The target is an RDD domain-containing protein from Exiguobacterium.

Target sequence: MMNVAVPIWKRAVASQIDQLIFQTPAKLVEKTIRKKLFPGKEVKRYYLPTLVTMAGEMYFLLNKNGQTIGDQVVGIKVVSQDGRPLSLEQVVKRTLYKDVVYPATLGLPLLKALQQIKSGKDMELPHDEFAHTKLISTR

Starting minibinder: EEDLKIALLFFEAMPSKARVRLVAKILKIAKSSSSGVSSEAKEFLEILAKLVALQAFFDDFIDDDDDDDDEEEEERRRRR

The two are predicted to dock like this:
């Protein structure tokens, strides 16, 4: 099957599906546990959704042919830029960049990448460049 | 159309409420203009809008079941 450039719309849909699968149930579980253990205490910040999302993404990318559940639904997958199977190192780097670096830098690497893509530079998003991965279409 | 693609690059870094507003704006622009947005892209944007709304509904439901609406009202009353 020929590789086709992945539209940004597919990336967005896949991301949202994964958030529904991982973040929403994890938020419910954390809230329920905190209500049971610390009744009457206010829950201001949730941590389990981020942890479950990171673990789930790493698991699926390593064990499910480079595809999270959302990726499978929209017909995309993550591959190494050199065409070889994903390694553990690549998966960890990609996930950590997305879930640690972007929040810590308020998305500044995305702004820089955006400016370069608008100028016609052929590059992947910063987390894919960092991990030497890319998205391809399976359908 | 390029501005819409650019906005979606930030999608992974955005919280649920911002995603709802962004997708609503993008979908409105894509539907109301001859922007050259393909029917496939419009279809994905409609799916995305529904998924984002569903996520926001669950987030509000989880928070409302315990804290968000009651907490906001109680804080307002305390501040008076």
């Amino acid at each position: 099957m020929m590789n086709v450039a992945v539209p940004i719309w597919k990336r967005a849909v896949a991301s949202q599906i994964d958030q529904l699968i991982f973040q929403t149930p994890a938020k419910l579980v954390e809230k329920t546990i905190r209500k049971k253990l610390f009744p009457g205490k206010e829950v201001k910040r949730y941590y389990l959704p981020t942890l479950v999302t990171m673990a789930g993404e790493m698991y699926f990318l390593l064990n499910k042919n480079g595809q999270t559940i959302g990726d499978q639904v929209v017909g995309i997958k993550v591959v190494s830029q050199d065409g070889r199977p994903l390694s553990l190192e690549q998966v960890v780097k990609r996930t950590l960049y997305k879930d640690v670096v972007y929040p810590a830098t308020l998305g500044l690497p995305l702004l820089k990448a955006l400016q370069q893509i608008k100028s016609g530079k052929d590059m992947e998003l910063p987390h894919d460049e960092f991990a030497h991965t890319k998205l391809i279409s399976t359908r | 159309e390029e501005d819409l693609k650019i906005a979606l690059l930030f999608f992974e870094a955005m919280p649920s409420k911002a995603r709802v507003r962004l997708v609503a704006k993008i979908l409105k622009i894509a539907k109301s203009s001859s922007s050259g947005v393909s029917s496939e892209a419009k279809e994905f944007l409609e799916i995305l809008a529904k998924l984002v709304a569903l996520q926001a509904f669950f987030d509000d439901f989880i928070d409302d079941d315990d804290d968000d609406d009651d907490e906001e009202e109680e804080e307002r009353r305390r501040r008076r």

Every structure here is a prediction, and computation rather than measurement decides whether a change strengthens binding, weakens it or leaves it alone.

## Position 63

What happens when D63Y puts an aromatic ring in the binder's third helix? Predicted binding stays about the same. Asp63 forms a salt bridge with target Lys27, whereas Tyr63 rests against target Tyr46. One contact may offset the other, and the starting design remains the baseline.

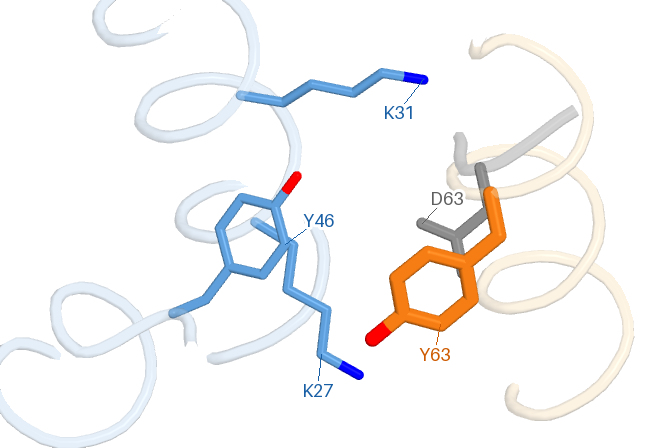
D63Y near target Lys27, Lys31 and Tyr46, with the old side chain gray, the new one orange and target residues blue. The close-ups each come from a single predicted structure, whose polar contacts are dashed; a bond that most other predictions lack is treated as absent in the text.

## Along the third helix

How does E40L+L51Y+Q55E+I62S fare? It is a far poorer predicted binder and is dropped. The variant cannot be placed reliably, so only the old contacts offer clues. Glu40 is marginal, but Leu51 and Gln55 meet target Leu20, and Ile62 lies against target Lys27 and Leu28. Added bulk, charge and polarity could each disturb this packing.

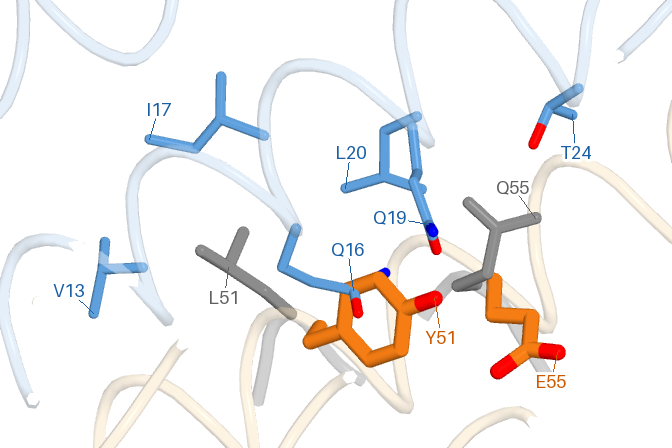
L51Y and Q55E, laid onto the earlier pose, near target Gln16, Ile17 and Leu20.

## Position 58

Does the binder's ring matter in F58L? Predicted binding is essentially unchanged. Leucine covers target Thr24 as phenylalanine does, and binder Phe11 gains contact with target Gln16. A smaller hydrophobic group seems sufficient, but the baseline keeps Phe58.

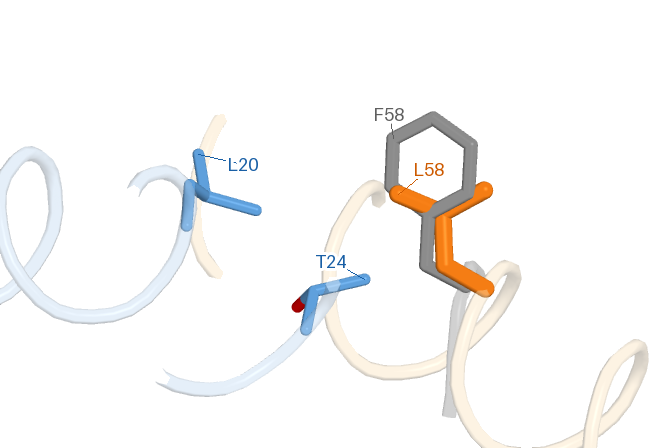
F58L beside target Leu20 and Thr24.

## Similar side chains

What follows from F10I+E40D+L48M+D63N? The combination is predicted to impair binding and is set aside, with no trustworthy pose to inspect. In the baseline, Phe10 touches target Leu110, Leu111 and Leu114, Leu48 fits against target Ala12, Val13 and Gln16, and Asp63 pairs with target Lys27. Altered hydrophobic shapes may be responsible, though no replacement can be singled out.

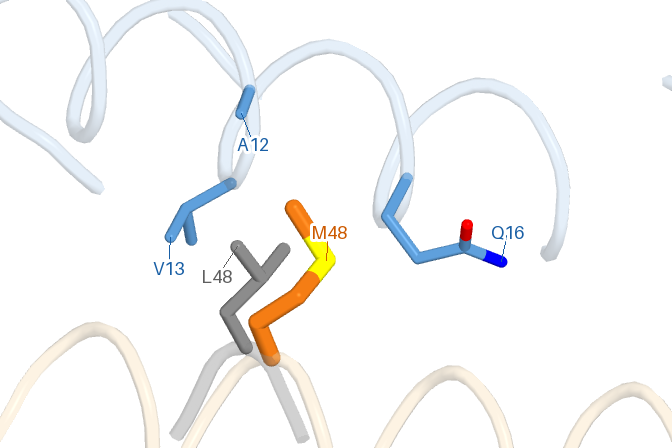
L48M with target Ala12, Val13 and Gln16.

## Positions 11 and 58

What does F11E+F58L do? It is about level with the baseline by the score and is not adopted. Binder position 11 only grazes target Gln16 with either side chain, which may explain why a charge is tolerated. Leu58 again covers target Thr24, while binder Phe10 loses target Leu110.

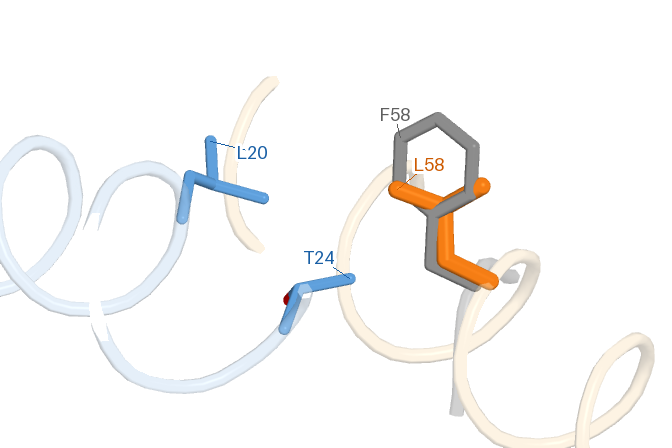
F58L next to target Leu20 and Thr24.

## Position 12

And E12I, in the first helix? This replacement is predicted to improve binding and becomes the baseline. Glu12 merely brushes target Ser15, whereas Ile12 nestles against target Ile8, Arg11 and Ala12. That patch, including the hydrocarbon stem of the arginine, plausibly suits a branched nonpolar group. Binder Lys5, Leu9 and Gln55 also gain contacts, although Phe10 loses target Leu110 and Leu111.

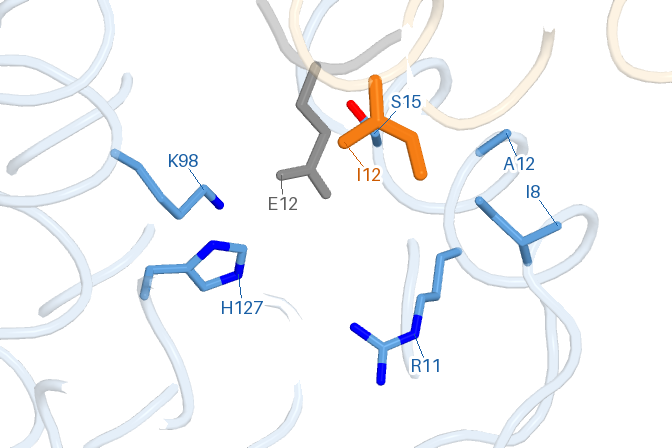
E12I among target Ile8, Arg11, Ala12 and Ser15.

## Positions 16 and 44

What comes of moving a hydroxyl with S16A+F44Y? Predicted binding hardly moves, and the baseline stands. Binder position 16 stays at the fringe of target Gln19 and Gln23. Tyr44 keeps the phenylalanine's contacts with target Trp9, Lys10, Val13 and Val74, suggesting that the ring does the work.

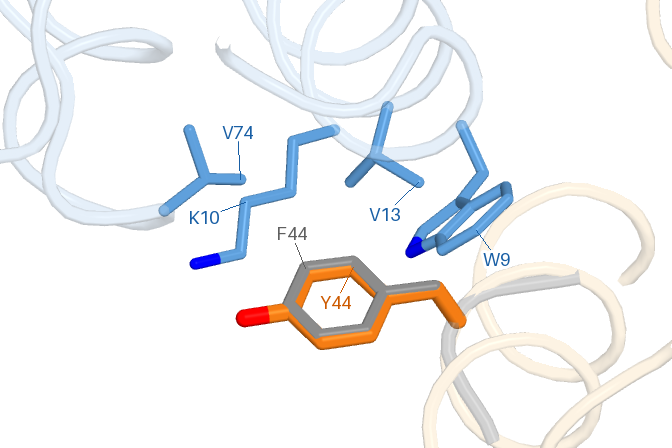
F44Y against target Trp9, Lys10, Val13 and Val74.

## Positions 41 and 52

How does the target receive the rings of A41W+V52H? The pair is predicted to impair binding severely and is discarded. Binder Ala41 sits against target Trp9, and Val52 against target Gln16. Either ring might crowd its neighbor, but without a dependable pose this remains an inference.

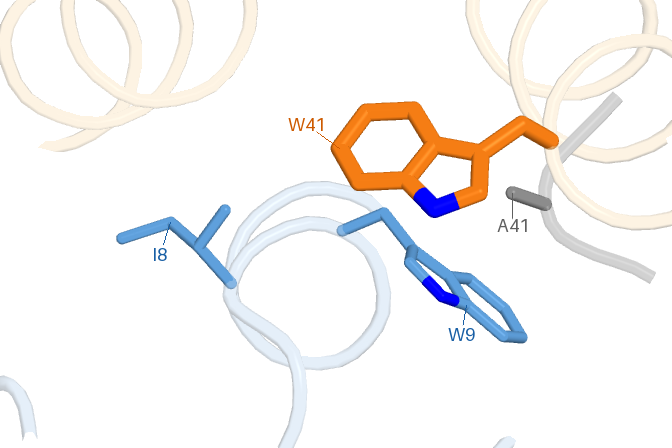
A41W near target Ile8 and Trp9.

## An acid at position 12

What does I12D make of the same patch as before? It gives a poorer predicted binder, so Ile12 stays. Asp12 hydrogen-bonds to target Ser15 but gives up target Ile8, Arg11 and Ala12. The accompanying gains at binder Lys5, Leu9 and Gln55 vanish too, while Phe10 recovers its contacts. The hydrogen bond apparently cannot repay the lost nonpolar packing.

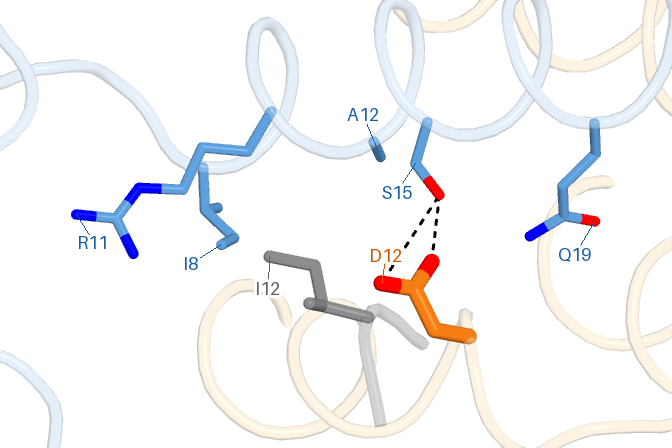
I12D with target Ile8, Arg11, Ala12 and Ser15.

## Positions 52 and 54

Where does V52L+L54Y land? It is far inferior by the score and is not kept. Binder Val52 meets target Gln16, and Leu54 meets target Leu20. Both replacements add bulk where the third helix touches the target, so crowding is plausible, though the modelled complex is too uncertain to show it.

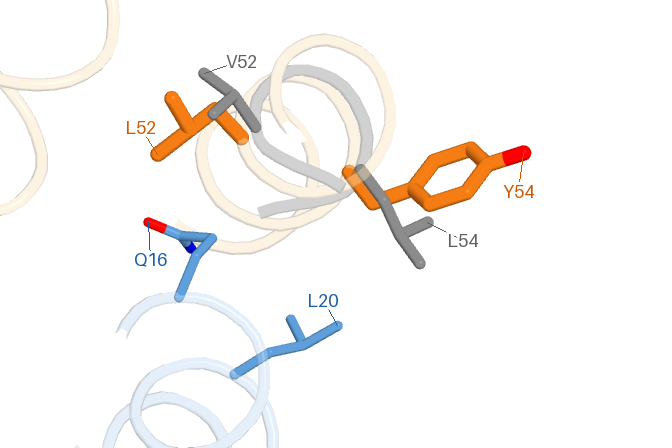
V52L and L54Y beside target Gln16 and Leu20.

## Across two helices

What about L9A+A41E+F44Y+I47M? This variant is a better predicted binder, and all four replacements enter the baseline. Ala9 retains target Leu110 but relinquishes target Ala113 and Leu114. Glu41 still touches target Trp9, Tyr44 preserves the ring's contacts, and Met47 stays marginal to target Val13.

Elsewhere, binder Ala13 reaches target Tyr102, while Lys5 loses target Ile117 and Arg19 loses its hydrogen bond to target Gln19. A smaller residue at position 9 may let the first helix settle differently, but the credit belongs to the set.

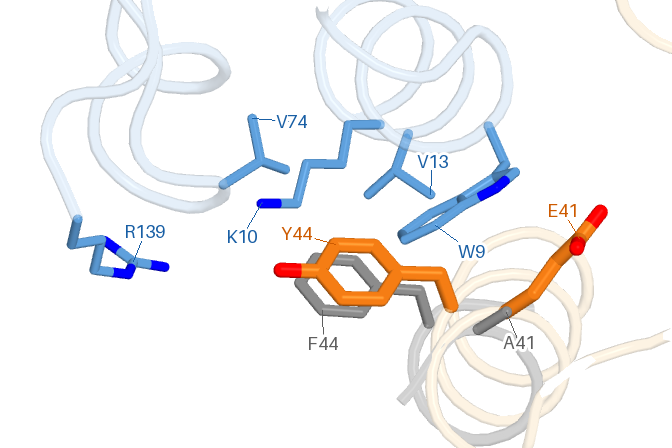
F44Y and A41E near target Trp9, Lys10, Val13 and Val74.

## The middle of the third helix

How does E41M+L51W+V52Q+Q55Y compare? Predicted binding is greatly impaired, no credible pose emerges, and the baseline holds. Binder Leu51, Val52 and Gln55 all converge on target Gln16, with Gln55 hydrogen-bonding to it. Enlarging them together could overfill the space and break that bond. The effect of Met41, at a position facing target Trp9, cannot be separated.

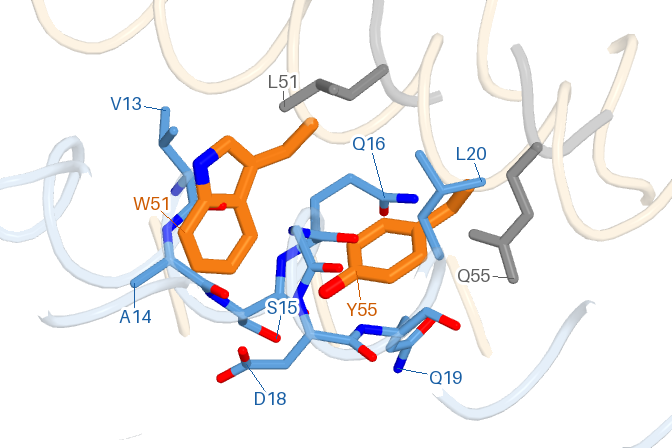
Q55Y and L51W, laid onto the earlier pose, around target Gln16, Ile17, Gln19 and Leu20.

## From position 44 to 66

What is the effect of Y44I+L48R+V52N+D66E? The variant is a much poorer predicted binder and is abandoned. It removes the ring beside target Trp9, puts a charge where Leu48 meets target Ala12 and Val13, and makes position 52 polar. Glu66 at least retains the charge that pairs with target Lys31. Disrupted hydrophobic packing is a reasonable guess, since the new arrangement is unresolved.

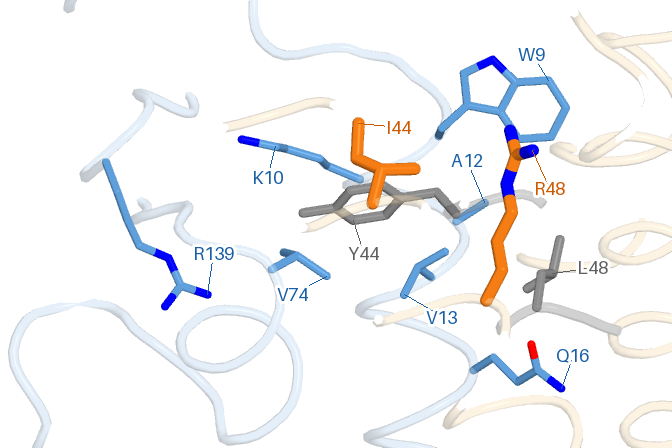
Y44I and L48R near target Trp9, Ala12, Val13 and Gln16.

## The first helix

How does the binder respond to K5Q+F10K+F11L+I12A? By the score it is far inferior, and the baseline is retained. Gln5 touches target Ile8 and Lys10 remains peripheral, but Leu11 and Ala12 make no lasting contact. Their predecessors cover target Ile8, Arg11, Ala12 and Gln16 between them. Binder Ala13 also loses target Tyr102. Weaker first-helix packing probably outweighs the gains at binder Met47 and Leu51.

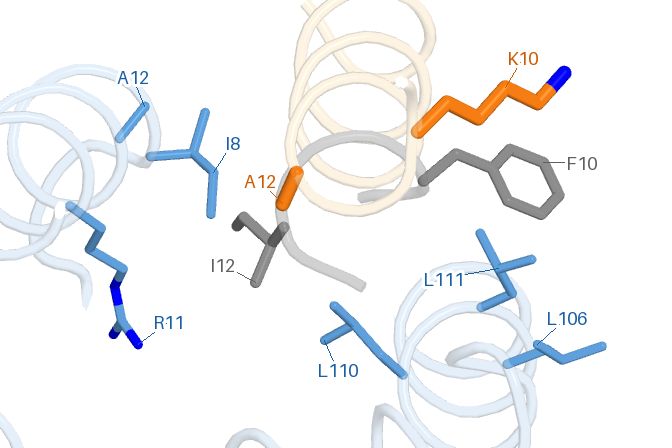
I12A and F10K with target Ile8, Arg11, Ala12 and Leu111.

## Positions 1 and 16

What does E1S+S16A bring? It is superior by the score, and both replacements are carried forward. Binder position 1 has no persistent target contact before or after, and position 16 still only skims target Gln19 and Gln23. Binder Glu2 gains target Ile117 and Lys5 gains target Ile8, hinting at an adjustment of the first helix. The replaced residues' own contacts do not explain the result.

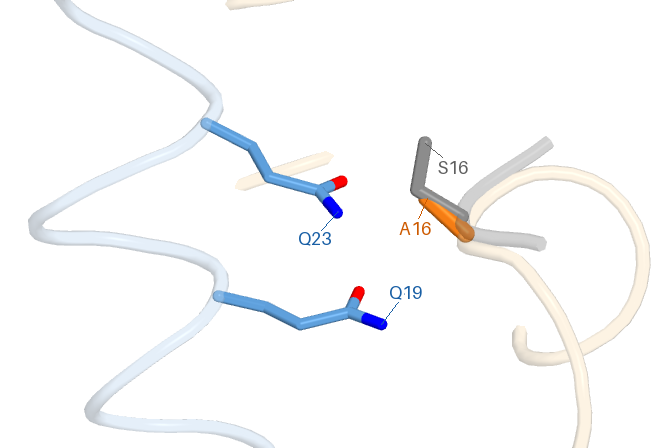
S16A near target Gln19 and Gln23.

## Positions 45 and 63

How do the two halves of L45H+D63G add up? They are predicted to impair binding and are left behind. His45 engages target Trp9 more than Leu45 does, but Gly63 loses the salt bridge to target Lys27 and a backbone hydrogen bond to target Lys31. Since tyrosine is tolerated at position 63 without that bridge, glycine's missing side chain and helix-loosening flexibility may matter more than charge. The histidine could also contribute.

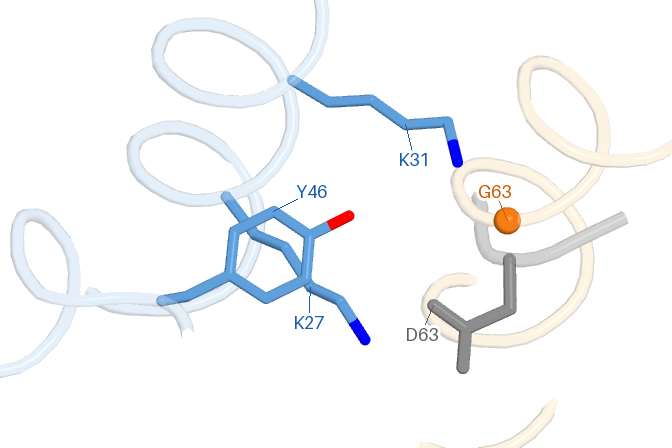
D63G beside target Lys27, Lys31 and Tyr46.

## A loop position

Does stiffening a binder loop with S34P matter? Predicted binding is about the same, and Ser34 stays. Neither residue engages the target, which probably explains the tolerance. Binder Asp66 loses some packing against target Lys31 without evident cost.

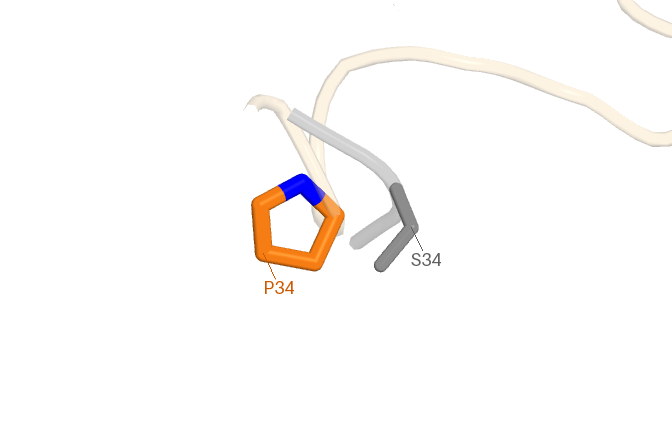
S34P, with no target residue close enough to draw.

## Positions 60 and 67

What does the charge reversal in D60K+D67E do, together with the longer acid? The variant ties with the baseline by the score and is not taken up. Neither third-helix position holds a target contact before or after, so these side chains seem to matter little.

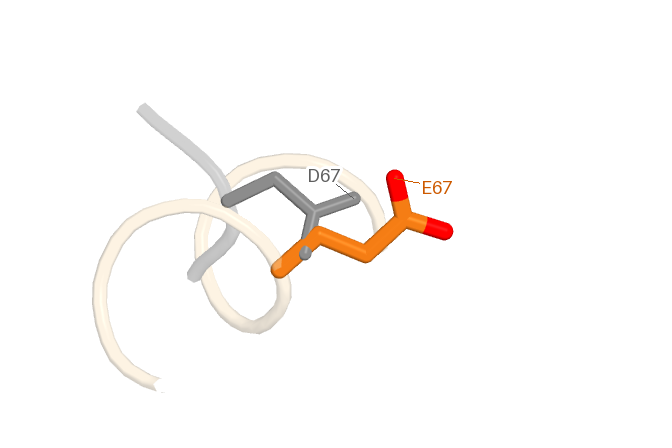
D67E, with no target residue near enough to show.

## Positions 5 and 12

What results from K5Q+I12M? It is predicted to impair binding sharply and is rejected. The pose shifts, with Gln5 hydrogen-bonding to target Arg11 where Lys5 touched target Ile8. Met12 lies against target Ser15 and Gln19, away from isoleucine's partners, target Ile8, Arg11, Ala12 and Leu125. Binder Leu8 and Phe11 also lose their old partners. Hydrophobicity alone may be insufficient at position 12, but K5Q appears in both variants that put another nonpolar residue there and could share the blame.

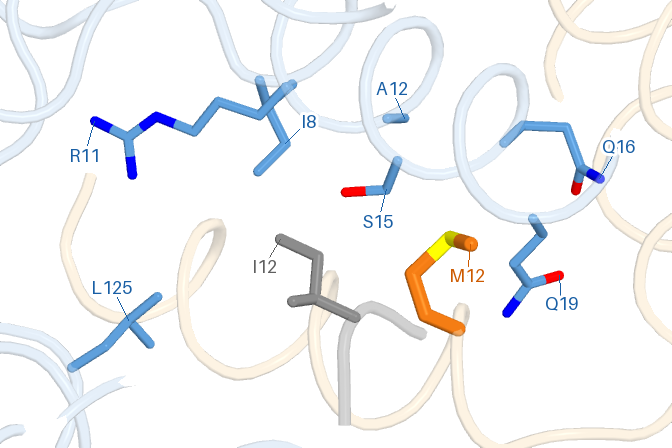
I12M with target Ile8, Arg11, Ser15, Gln19 and Leu125.

## What the target asks of a binder

The best design overall carries E1S+L9A+E12I+S16A+A41E+F44Y+I47M. It is a far better predicted binder than the start, and its interface is modelled with confidence.

Final sequence: SEDLKIALAFFIAMPAKARVRLVAKILKIAKSSSSGVSSEEKEYLEMLAKLVALQAFFDDFIDDDDDDDDEEEEERRRRR

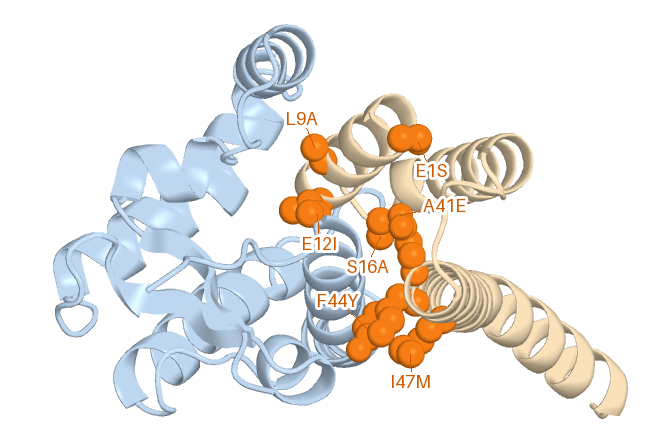
The final complex, with the target pale blue, the binder pale orange and side chains that differ from the start as orange spheres.

The predictions favor a branched hydrophobic residue at binder position 12, against target Ile8, Arg11, Ala12 and Leu125. Isoleucine there is the only gain traced to a single replacement, and acids do worse. Nearby, Ile6, Phe10 and Ala13 cover target Leu114, Leu110 and Tyr102, while Phe11 reaches target Ala12 and Gln16.

Along the third helix, they favor an aromatic ring at position 44 beside target Trp9, and moderately sized aliphatic residues at 48, 51, 52 and 54 along the target helix from Ala12 to Leu20. Binder Gln55 and Arg19 supply hydrogen bonds to target Gln16. Position 58 accepts phenylalanine or leucine, and Ile62 lies against target Leu28. Binder Asp59, Asp63 and Asp66 complement target Lys27 and Lys31, although position 63 also tolerates tyrosine.

The predictions argue against adding bulk or charge in the middle of the third helix. Every variant that replaces Val52 does far worse, though each carries other replacements too. Combinations that remove Ile12 or put glycine at 63 are also disfavored, whereas binder positions 34, 60 and 67 offer room for change with little predicted effect.